The target is a helix-turn-helix transcriptional regulator from Bacillota; the sequence shown may be one domain of it.

Target: MIRYKFEILKELKKRGYSAYALRTKKVFGERTLTDLRHGKPVLSDKNLSILCRLLDMQPGDLLEYVPDPETDQTAERLNSD

Starting antibody Fv, heavy chain then light chain, each numbered sequentially from 1: VH: EVKLVESEGGLVQPGSSMKFSCTASGFTISDYAMAWVRQVPGKGLEWVANIYPIPGSTDYLDSLKSRFIISRDNAKNILYLQMSSLKSEDTATYYCAREYNPFSLDYWGQGTTLTVSS VL: DIVMTQSQKFMSTSVGDRVSVTCKASQNVESGVAWYQQKPGQSPKALIYSASNRLSGVPDRFTGSGSGTDFTLTINNVQSEDLAYFCQQGLTRHDTFGGGTKLEIK

A model of the two together, with the target as the first chain:
């Protein structure tokens, strides 16, 4: 799965972008703010570009891929002798 | 390179209408909040209007919202300011500007002067 | 609307000096303040966002500070041109600017 490396809204707040400010300046819509609050990746080109710009980071600094260990473990166990 | 270029200004009579355009290059205008700001002699800078990436979303200085309309043509990458019922107090240099992040306008056009006089 | 007050309209200074330009908001604006420089005959140039963060390419002789209602732009090593400096709050939907502070170089 794709996940954030850190709490996005917490880091934005350290840079002066409170959730209130992000809403009042219409930086993100309510759905996107809710997704960010719950740690759900917002992967649209537009929203990811905004995140990168505000955090002064590249996409790879925000996101990581984590393989599903339960699925991978189960498959490897079934295939091993 | 990011560049913003306003259309030519003019001298008009009170009660007239005028439309400024702002041609953007080096970025996609629909990805950013865009603003019009005017510089009124003796009063300094005054924010006029914003248009946001969220469709249909705009904000105006309250005193101008009945007479001024901000809009954009995303296909042409052009921002507009339609001004009607112009008054002498609307005399100013008008700037289009890009909002890079909330609270700051990082790129400004060269400015275009509107003079409203009888 | 939030009023941004720059009480010093003019400041006399000399090249190489350190000066502080102040800005006061009529109510709490958190850190939602930007600072701009304007040279004669030119459009404004953004220097500082979110009270204390320099925009890319802005020299480190410009330093922003403050939060809430009181904000300061500190300029080290003042240059030889007459320049104006404006604060702006952007926390609310209706942006507002200070009246500006012009440096007069002696």
């Amino acid at each position: 799965m794709i996940r954030y490396k850190f709490e996005i809204l917490k880091e934005l707040k350290k840079r002066g972008y409170s959730a209130y400010a992000l809403r009042t300046k219409k930086v993100f819509g309510e759905r996107t703010l809710t997704d960010l609050r719950h740690g759900k990746p917002v992967l649209s080109d537009k929203n990811l570009s905004i995140l990168c710009r505000l955090l002064d980071m590249q996409p790879g600094d925000l996101l990581e891929y984590v393989p599903d260990p339960e699925t991978d473990q189960t498959a490897e166990r079934l295939n091993s002798d | 390179e990011v560049k913003l270029v306003e259309s030519e200004g003019g001298l008009v009579q009170p009660g007239s209408s005028m439309k400024f355009s702002c041609t953007a290059s080096g970025f996609t205008i629909s990805d950013y909040a865009m603003a019009w700001v005017r510089q009124v002699p003796g009063k300094g800078l005054e924010w006029v209007a914003n248009i946001y990436p969220i469709p249909g979303s705009t904000d105006y200085l309250d005193s101008l919202k009945s007479r001024f309309i901000i809009s954009r043509d995303n296909a042409k990458n052009i921002l507009y300011l339609q001004m009607s019922s112009l008054k002498s107090e609307d005399t100013a240099t008008y700037y289009c500007a890009r909002e890079y992040n909330p609270f700051s306008l990082d790129y400004w056009g060269q400015g275009t002067t509107l003079t409203v006089s009888s | 609307d939030i009023v941004m007050t720059q009480s010093q309209k003019f400041m006399s200074t000399s090249v190489g000096d350190r000066v502080s330009v102040t800005c006061k908001a009529s109510q709490n604006v958190e850190s939602g303040v930007a600072w701009y420089q304007q040279k004669p005959g030119q459009s404004p140039k953004a220097l500082i966002y979110s009270a204390s963060n320099r925009l890319s390419g802005v020299p480190d002789r410009f330093t922003g500070s403050g939060s809430g209602t009181d904000f300061t732009l500190t300029i080290n090593n003042v240059q030889s041109e007459d320049l104006a400096y404006f604060c702006q709050q952007g926390l609310t939907r209706h942006d507002t600017f200070g009246g500006g502070t012009k440096l007069e170089i002696k």

All structures and binding outcomes here are computed estimates, and none has been measured.

## Trial 1: light chain 30 and 53

After light-chain Glu30→Trp + Asn53→Glu, how well does this binder bind?

Prediction: Probably less well than before. In the starting design, light-chain Glu30 (CDR-L1) hydrogen-bonds to the target's Ser18, while light-chain Asn53 (CDR-L2) only grazes the target's Arg15. The mutant has no reliable modelled placement, so its new contacts can't be read. One plausible reason is that Trp, bulky and mostly nonpolar, replaces a charged side chain that suits polar Ser18. The starting design remains the best so far.

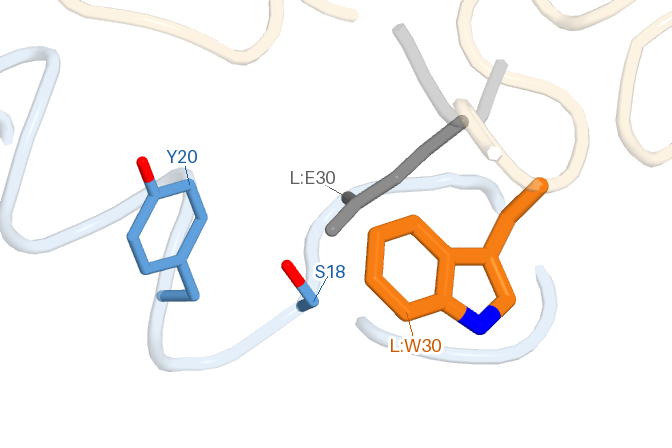
Light-chain Glu30→Trp near the target's Ser18 and Tyr20, with the old side chain in gray, the new one in orange and the target in blue. Throughout, dashed lines are the polar contacts of just the one model drawn; the text follows the consensus of the predictions, so the two can differ.

## Trial 2: heavy chain 55 and 100, light chain 93

Please excuse the basic question, but what does heavy-chain Pro55→Gly + Tyr100→Arg + light-chain Arg93→Pro do to affinity for the target?

Prediction: It leaves it about the same. Heavy-chain position 55 (CDR-H2) has no steady contact either way. Heavy-chain Tyr100 (CDR-H3) packs on the target's Arg53 and bonds to it through its backbone; Arg100 instead hydrogen-bonds through its side chain to Arg53's backbone. Light-chain Arg93 (CDR-L3) sits near the target's Lys26, a like charge, whereas Pro93 packs on the target's Thr24. Perhaps these gains and losses cancel. The mutant is not carried forward.

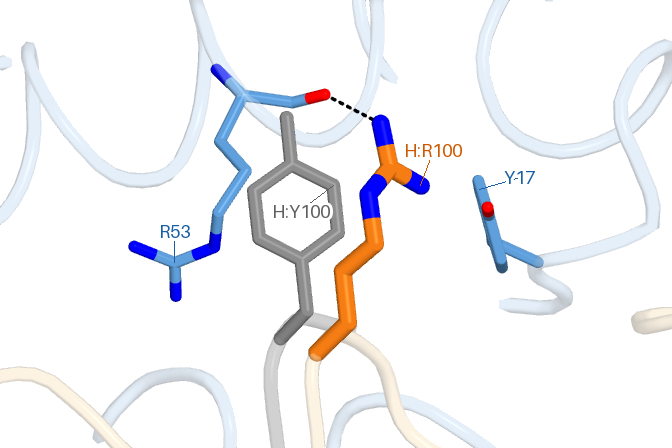
Heavy-chain Tyr100→Arg beside the target's Tyr17 and Arg53.

## Trial 3: heavy chain 54 and 102, light chain 93

True or false: heavy-chain Ile54→Tyr + Pro102→Gly + light-chain Arg93→Tyr would cost the binder some of its binding to the target.

Prediction: True, binding is lost. Before the change, heavy-chain Ile54 (CDR-H2) packs on the target's Lys26, and heavy-chain Pro102 (CDR-H3) packs on the target's Tyr17, Lys25 and Val27. Light-chain Arg93 lies close to like-charged Lys26. The model places the mutant too uncertainly to show what replaces these contacts. Tyr54 is larger than Ile and may fit less easily, but the three mutations can't be separated. The starting design stays the best.

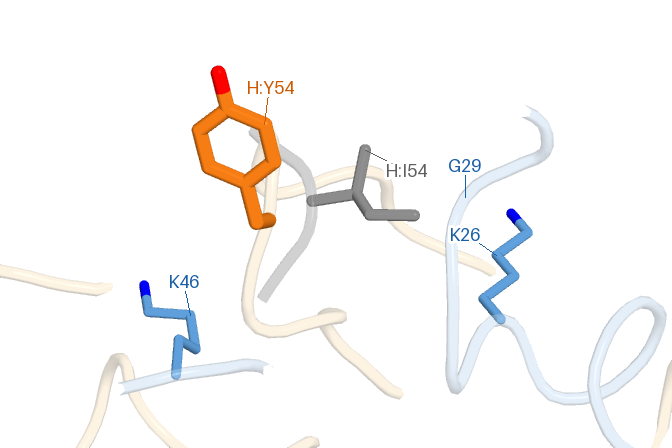
Heavy-chain Ile54→Tyr near the target's Lys26, Gly29 and Lys46, with the mutant laid onto the earlier design's pose.

## Trial 4: heavy chain 33 and 53

Does heavy-chain Ala33→Asn + Pro53→Leu render the binder less effective at binding the target?

Prediction: No, more effective. Neither original residue has a steady target contact. In the mutant, the side chain of heavy-chain Asn33 (CDR-H1) hydrogen-bonds to the backbone of the target's Lys25, and heavy-chain Leu53 (CDR-H2) packs on the target's Val27 and Ile50. A nonpolar Leu likely suits these nonpolar neighbors, though the pair shares the credit. This mutant becomes the best design so far.

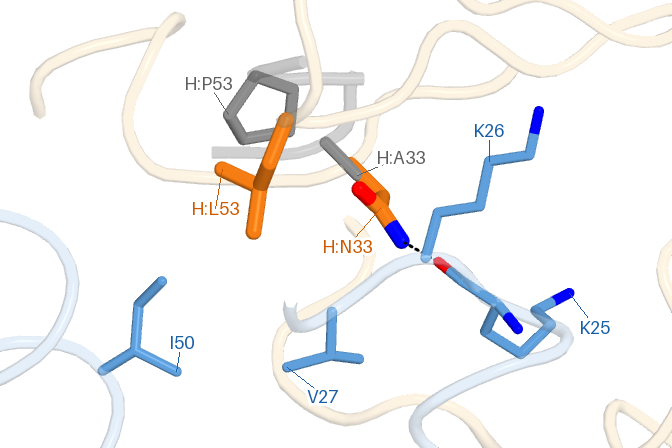
Heavy-chain Pro53→Leu and Ala33→Asn near the target's Lys25, Lys26, Val27 and Ile50.

## Trial 5: heavy chain 102, light chain 93

After heavy-chain Pro102→Gly + light-chain Arg93→Pro, how well does this binder bind?

Prediction: Probably about as well as before. Heavy-chain Gly102 gives up Pro's packing on the target's Tyr17, Lys25 and Val27 but gains a backbone hydrogen bond to Tyr17. Light-chain Pro93 leaves the neighborhood of like-charged Lys26 and packs on the target's Thr24. Elsewhere, heavy-chain Asp59 forms a salt bridge with Lys26 and heavy-chain Phe103 adds packing on the target's Leu22 and Lys25, while heavy-chain Asn101 stops packing on Tyr17. The lost packing may offset the gains. The Trial 4 design is kept.

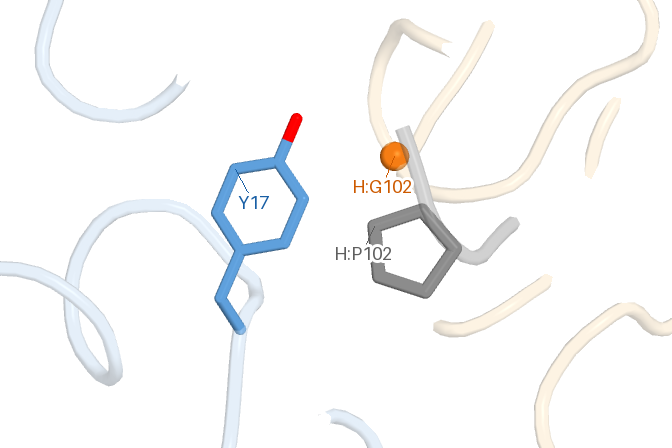
Heavy-chain Pro102→Gly near the target's Tyr17, with the old binder laid onto the new pose.

## Trial 6: heavy chain 102, light chain 32 and 93

Please excuse the basic question, but what does heavy-chain Pro102→Gly + light-chain Gly32→Leu + Arg93→Pro do to affinity for the target?

Prediction: It raises it. Gly102 and Pro93 make the same contacts as in Trial 5, so the added mutation is light-chain Gly32→Leu (CDR-L1). That points to Leu32 as helpful, at least alongside the other two. Yet Leu32 only lightly touches the target's Gly16 and Ala21, so its contacts explain little of the gain. Heavy-chain Ser30 also gains a backbone hydrogen bond to the target's Lys46. All three mutations are carried forward in the new best design.

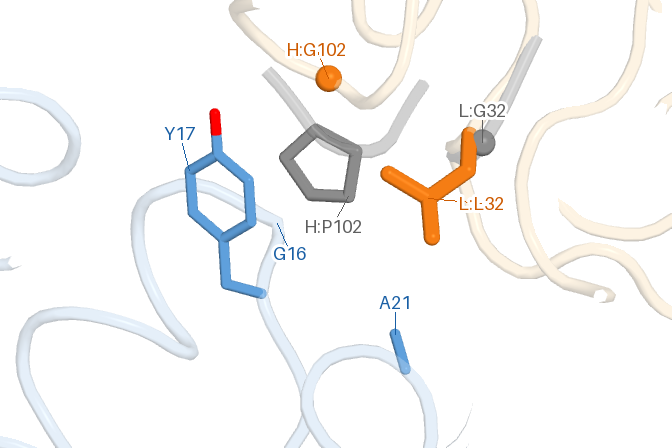
Heavy-chain Pro102→Gly and light-chain Gly32→Leu near the target's Gly16, Tyr17 and Ala21, with the old binder laid onto the new pose.

## Trial 7: heavy chain 101

True or false: heavy-chain Asn101→Asp would cost the binder some of its binding to the target.

Prediction: False; binding is about the same. In CDR-H3, Asn101 only skims the target's Tyr17, and so does Asp101. The heavy-chain Ser30 backbone bond to the target's Lys46 disappears. With so little contact at stake, adding a negative charge here probably matters little. The Trial 6 design remains the best.

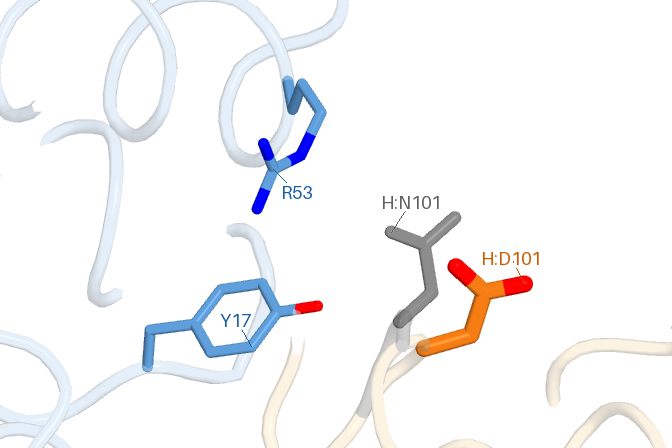
Heavy-chain Asn101→Asp near the target's Tyr17 and Arg53.

## Trial 8: heavy chain 59, light chain 50 and 91

Does heavy-chain Asp59→Leu + light-chain Ser50→Tyr + Leu91→Phe render the binder less effective at binding the target?

Prediction: Yes, far less effective. Heavy-chain Asp59 (CDR-H2) forms a salt bridge with the target's Lys26. Light-chain Leu91 (CDR-L3) packs on the target's Tyr20 and Ala21 and bonds through its backbone to Thr24; light-chain Ser50 (CDR-L2) has only slight contact with Arg15. The mutant's modelled pose is too uncertain to interpret. Uncharged Leu59 can't pair with Lys26, which may contribute, but the blame can't be divided. The best design is unchanged.

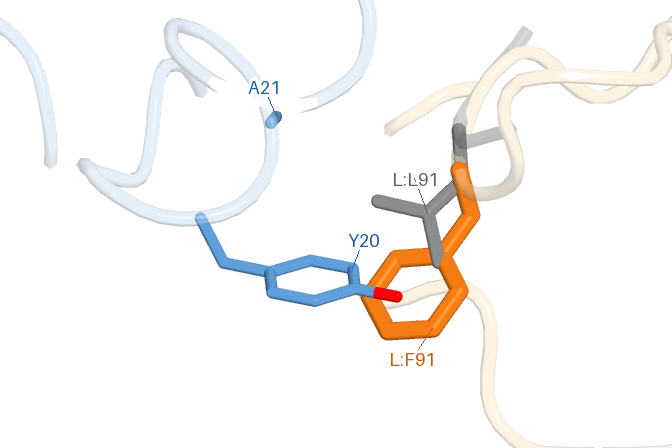
Light-chain Leu91→Phe near the target's Tyr20 and Ala21.

## Trial 9: heavy chain 54

After heavy-chain Ile54→Asp, how well does this binder bind?

Prediction: Probably about as well as before. Ile54 packs on the target's Lys26 and Phe28, and Asp54 has no steady contact. Heavy-chain Ser57, in the same loop, now packs on Lys26, which may partly compensate. The mutation is not adopted.

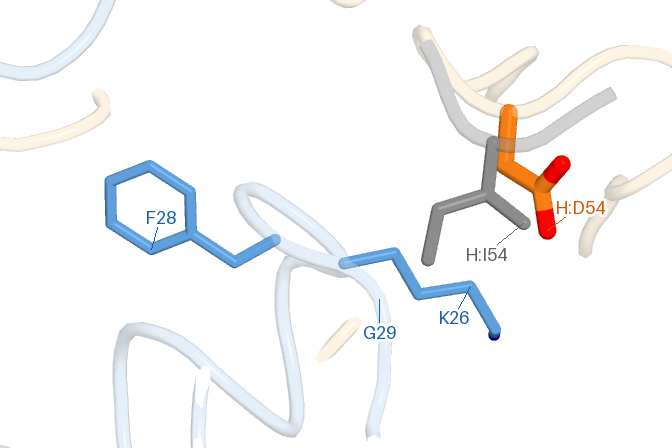
Heavy-chain Ile54→Asp near the target's Lys26, Phe28 and Gly29.

## Trial 10: heavy chain 52 and 101, light chain 50

Please excuse the basic question, but what does heavy-chain Tyr52→Arg + Asn101→Gly + light-chain Ser50→Ala do to affinity for the target?

Prediction: It reduces it greatly. Heavy-chain Tyr52 (CDR-H2) packs on the target's Lys25 and Lys26. Arg52 keeps that packing and adds a side-chain hydrogen bond to Lys25's backbone, but it brings a positive charge close to Lys25; this repulsion is a likely contributor. Positions 101 and 50 touch the target only lightly before and after. The heavy-chain Asp59 salt bridge with Lys26 and the Ser30 backbone bond to Lys46 are also lost. The Trial 6 design stands.

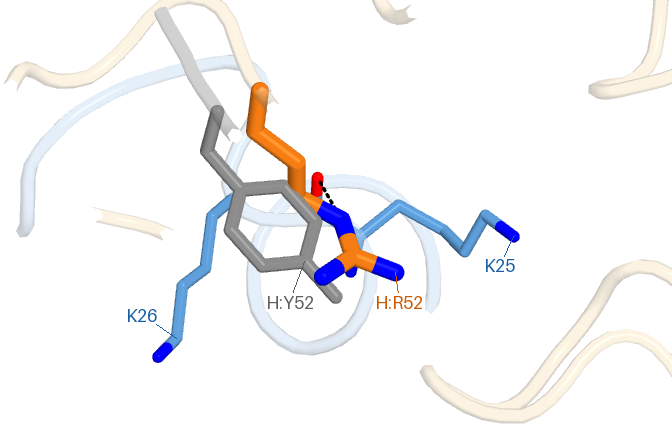
Heavy-chain Tyr52→Arg near the target's Lys25 and Lys26.

## Trial 11: light chain 95

True or false: light-chain Asp95→Ser would cost the binder some of its binding to the target.

Prediction: False; binding is roughly retained. Asp95 (CDR-L3) forms a salt bridge with the target's Lys25, and Ser95 has no steady contact. A backbone hydrogen bond from heavy-chain Asp31 to the target's Arg53 also goes. Lys25 still has a salt bridge with heavy-chain Glu99, which may cushion the loss. The best design keeps Asp95.

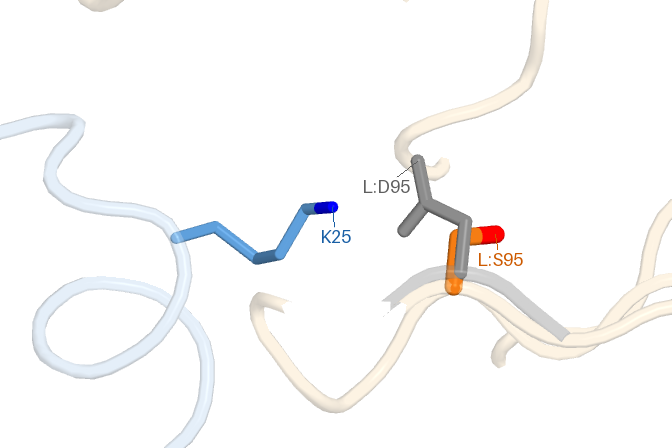
Light-chain Asp95→Ser near the target's Lys25.

## Trial 12: heavy chain 32, light chain 91

Does heavy-chain Tyr32→Glu + light-chain Leu91→Tyr render the binder less effective at binding the target?

Prediction: Yes, less effective. Heavy-chain Tyr32 (CDR-H1) packs on the target's Arg53; Glu32 forms a salt bridge with it instead. Light-chain Tyr91 still packs on the target's Tyr20 but loses Ala21 and the backbone bond to Thr24. The new charge pairing apparently doesn't make up for losses elsewhere, though neither mutation is tested alone. The Trial 6 design remains in place.

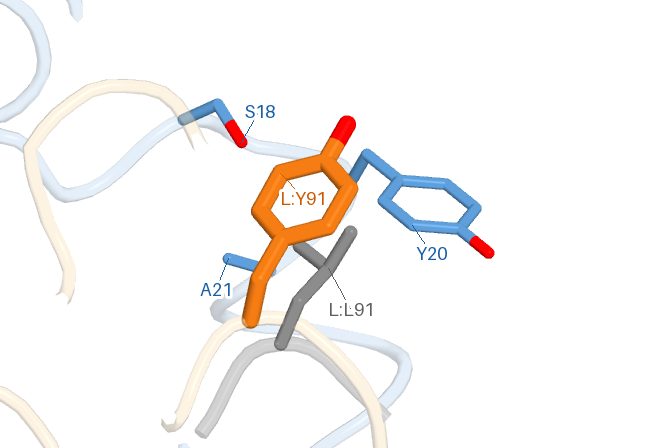
Light-chain Leu91→Tyr near the target's Ser18, Tyr20 and Ala21.

## Trial 13: heavy chain 103

After heavy-chain Phe103→Ile, how well does this binder bind?

Prediction: Probably far less well than before. Phe103 (CDR-H3) packs on the target's Tyr17, Ala21, Lys25 and Val27; Ile103 keeps only Tyr17. Ile is smaller and lacks an aromatic ring, so it probably can't cover the same surface. Heavy-chain Asn101 gains contacts with Tyr17, but the backbone bonds from heavy-chain Gly102 to Tyr17 and light-chain Thr92 to Lys25 vanish. Phe103 stays.

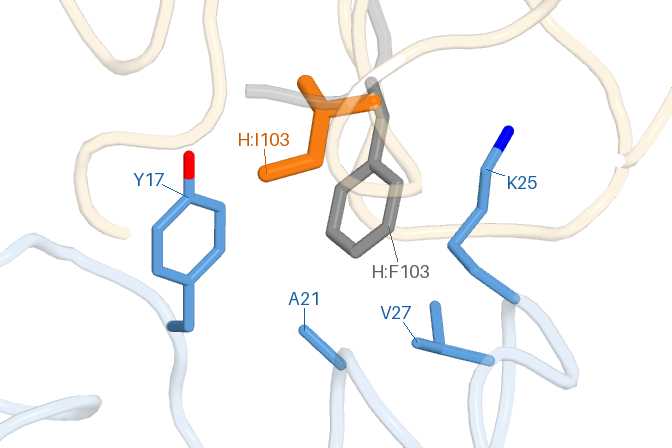
Heavy-chain Phe103→Ile near the target's Tyr17, Ala21, Lys25 and Val27.

## Trial 14: heavy chain 54

Please excuse the basic question, but what does heavy-chain Ile54→Pro do to affinity for the target?

Prediction: It leaves it about the same. Ile54's packing on the target's Lys26 and Phe28 gives way to a backbone hydrogen bond from Pro54 to the target's Lys46. Heavy-chain Ser57 gains packing on Lys26, while Ser30 loses its own backbone bond to Lys46. These exchanges may balance. Ile54 is kept in the best design.

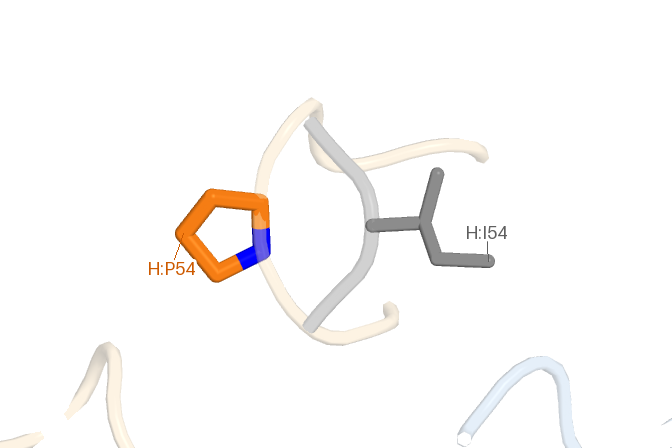
Heavy-chain Ile54→Pro, with the old binder laid onto the new pose and no target residue close enough to be drawn.

## Trial 15: heavy chain 100

True or false: heavy-chain Tyr100→Gly would cost the binder some of its binding to the target.

Prediction: False; it gains binding. Tyr100 packs on the target's Arg53, while Gly100 has no steady contact, and the heavy-chain Ser30 backbone bond to Lys46 is lost too. The listed contacts only shrink, so they don't explain the improvement. Gly100 is carried forward, and this mutant is the new best design.

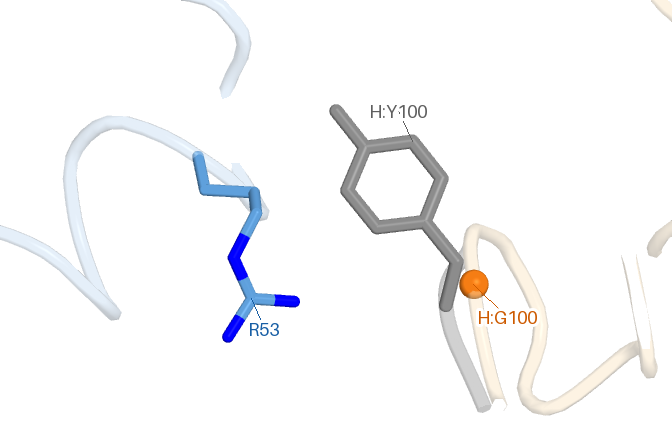
Heavy-chain Tyr100→Gly near the target's Arg53.

## Trial 16: heavy chain 52 and 103, light chain 91

Does heavy-chain Tyr52→Asp + Phe103→Tyr + light-chain Leu91→Phe render the binder less effective at binding the target?

Prediction: Yes, far less effective. All three original residues pack on the target: Tyr52 on Lys25 and Lys26, Phe103 on Tyr17, Ala21, Lys25 and Val27, and Leu91 on Tyr20 and Ala21. No dependable modelled pose shows what the mutant does instead. Asp52 is smaller and has no ring to replace Tyr's packing, a possible factor among three. The Trial 15 design stays the best.

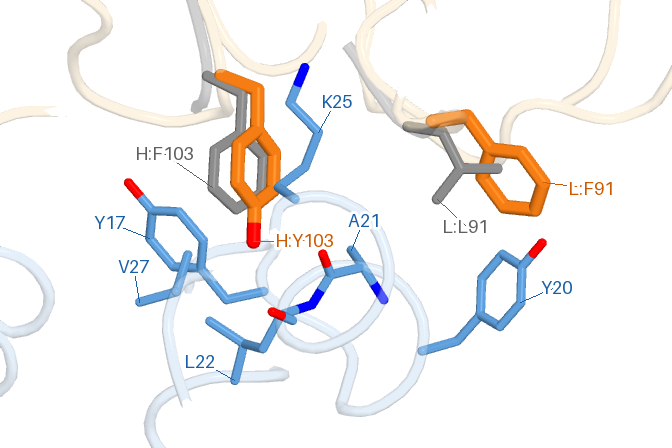
Heavy-chain Phe103→Tyr and light-chain Leu91→Phe near the target's Tyr17, Tyr20, Ala21, Leu22, Lys25 and Val27, with the mutant laid onto the earlier design's pose.

## Trial 17: heavy chain 52 and 57, light chain 91

After heavy-chain Tyr52→Val + Ser57→Val + light-chain Leu91→Glu, how well does this binder bind?

Prediction: Probably far less well than before. Val52 packs only on the target's Lys26, losing Lys25, and Val57 also packs on Lys26. Light-chain Glu91 gains a hydrogen bond to the target's Ser18 but loses Ala21 and the backbone bond to Thr24. Salt bridges from heavy-chain Asp59 to Lys26 and Glu99 to Lys25 disappear; losing both charge pairs probably hurts. No single mutation can be blamed, and none is kept.

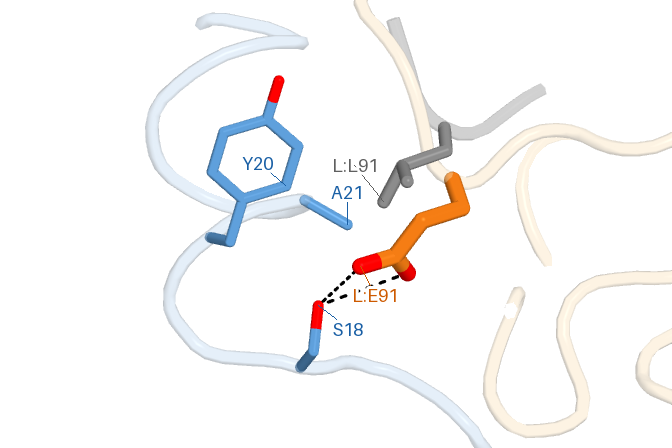
Light-chain Leu91→Glu near the target's Ser18, Tyr20 and Ala21.

## Trial 18: heavy chain 101

Please excuse the basic question, but what does heavy-chain Asn101→Asp, now in the Trial 15 design, do to affinity for the target?

Prediction: It leaves it about the same. Asn101 lightly touches the target's Tyr17 and Arg53; Asp101 touches only Tyr17, again lightly. So slight a contact probably leaves little to lose. Asn101 is retained.

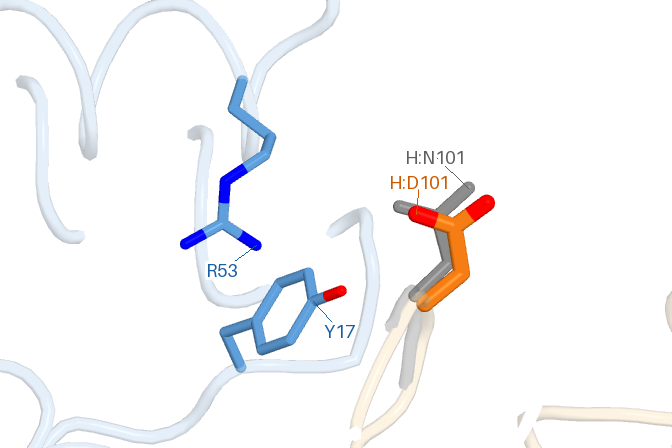
Heavy-chain Asn101→Asp near the target's Tyr17 and Arg53.

## The overall best design

The Trial 15 mutant finishes as the best, with predicted binding far better than the starting design's and a modelled interface of moderate confidence. It carries heavy-chain Ala33→Asn + Pro53→Leu + Tyr100→Gly + Pro102→Gly and light-chain Gly32→Leu + Arg93→Pro.

Final design, heavy chain then light chain: VH: EVKLVESEGGLVQPGSSMKFSCTASGFTISDYNMAWVRQVPGKGLEWVANIYLIPGSTDYLDSLKSRFIISRDNAKNILYLQMSSLKSEDTATYYCAREGNGFSLDYWGQGTTLTVSS VL: DIVMTQSQKFMSTSVGDRVSVTCKASQNVESLVAWYQQKPGQSPKALIYSASNRLSGVPDRFTGSGSGTDFTLTINNVQSEDLAYFCQQGLTPHDTFGGGTKLEIK

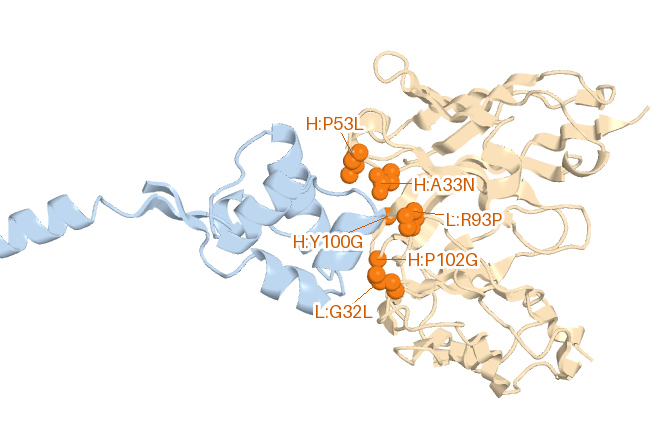
The whole final complex, with the target in pale blue, the binder in pale orange and the side chains that differ from the start as orange spheres.

## What does this target want from a binder?

The predictions favor a large aromatic side chain at heavy-chain 103, packed among the target's Tyr17, Ala21, Lys25 and Val27. Phe is the residue to keep: Ile alone brings a large loss, and Tyr appears only in a failing trio.

They also favor keeping heavy-chain Tyr52 against Lys25 and Lys26, and light-chain Leu91 against Tyr20 and Ala21. Every replacement tried at either position accompanies a loss, but always with other mutations, so the evidence is suggestive.

The target's lysines favor acidic partners, such as heavy-chain Asp59 and Glu99, and discourage added positive charge nearby. Not every salt bridge is essential, since light-chain Asp95→Ser changes little.

Nonpolar Leu at heavy-chain 53 suits Val27 and Ile50, with Asn33 sharing the credit. Light-chain Leu32 looks helpful beside Gly102 and Pro93, and Gly is favored over Tyr at heavy-chain 100, for reasons the contacts leave open.

Heavy-chain 54 tolerates Asp or Pro, and heavy-chain 101 tolerates Asp, so these positions offer freedom more than gain. What to avoid, above all, is trimming Phe103 or disturbing several packed residues at once.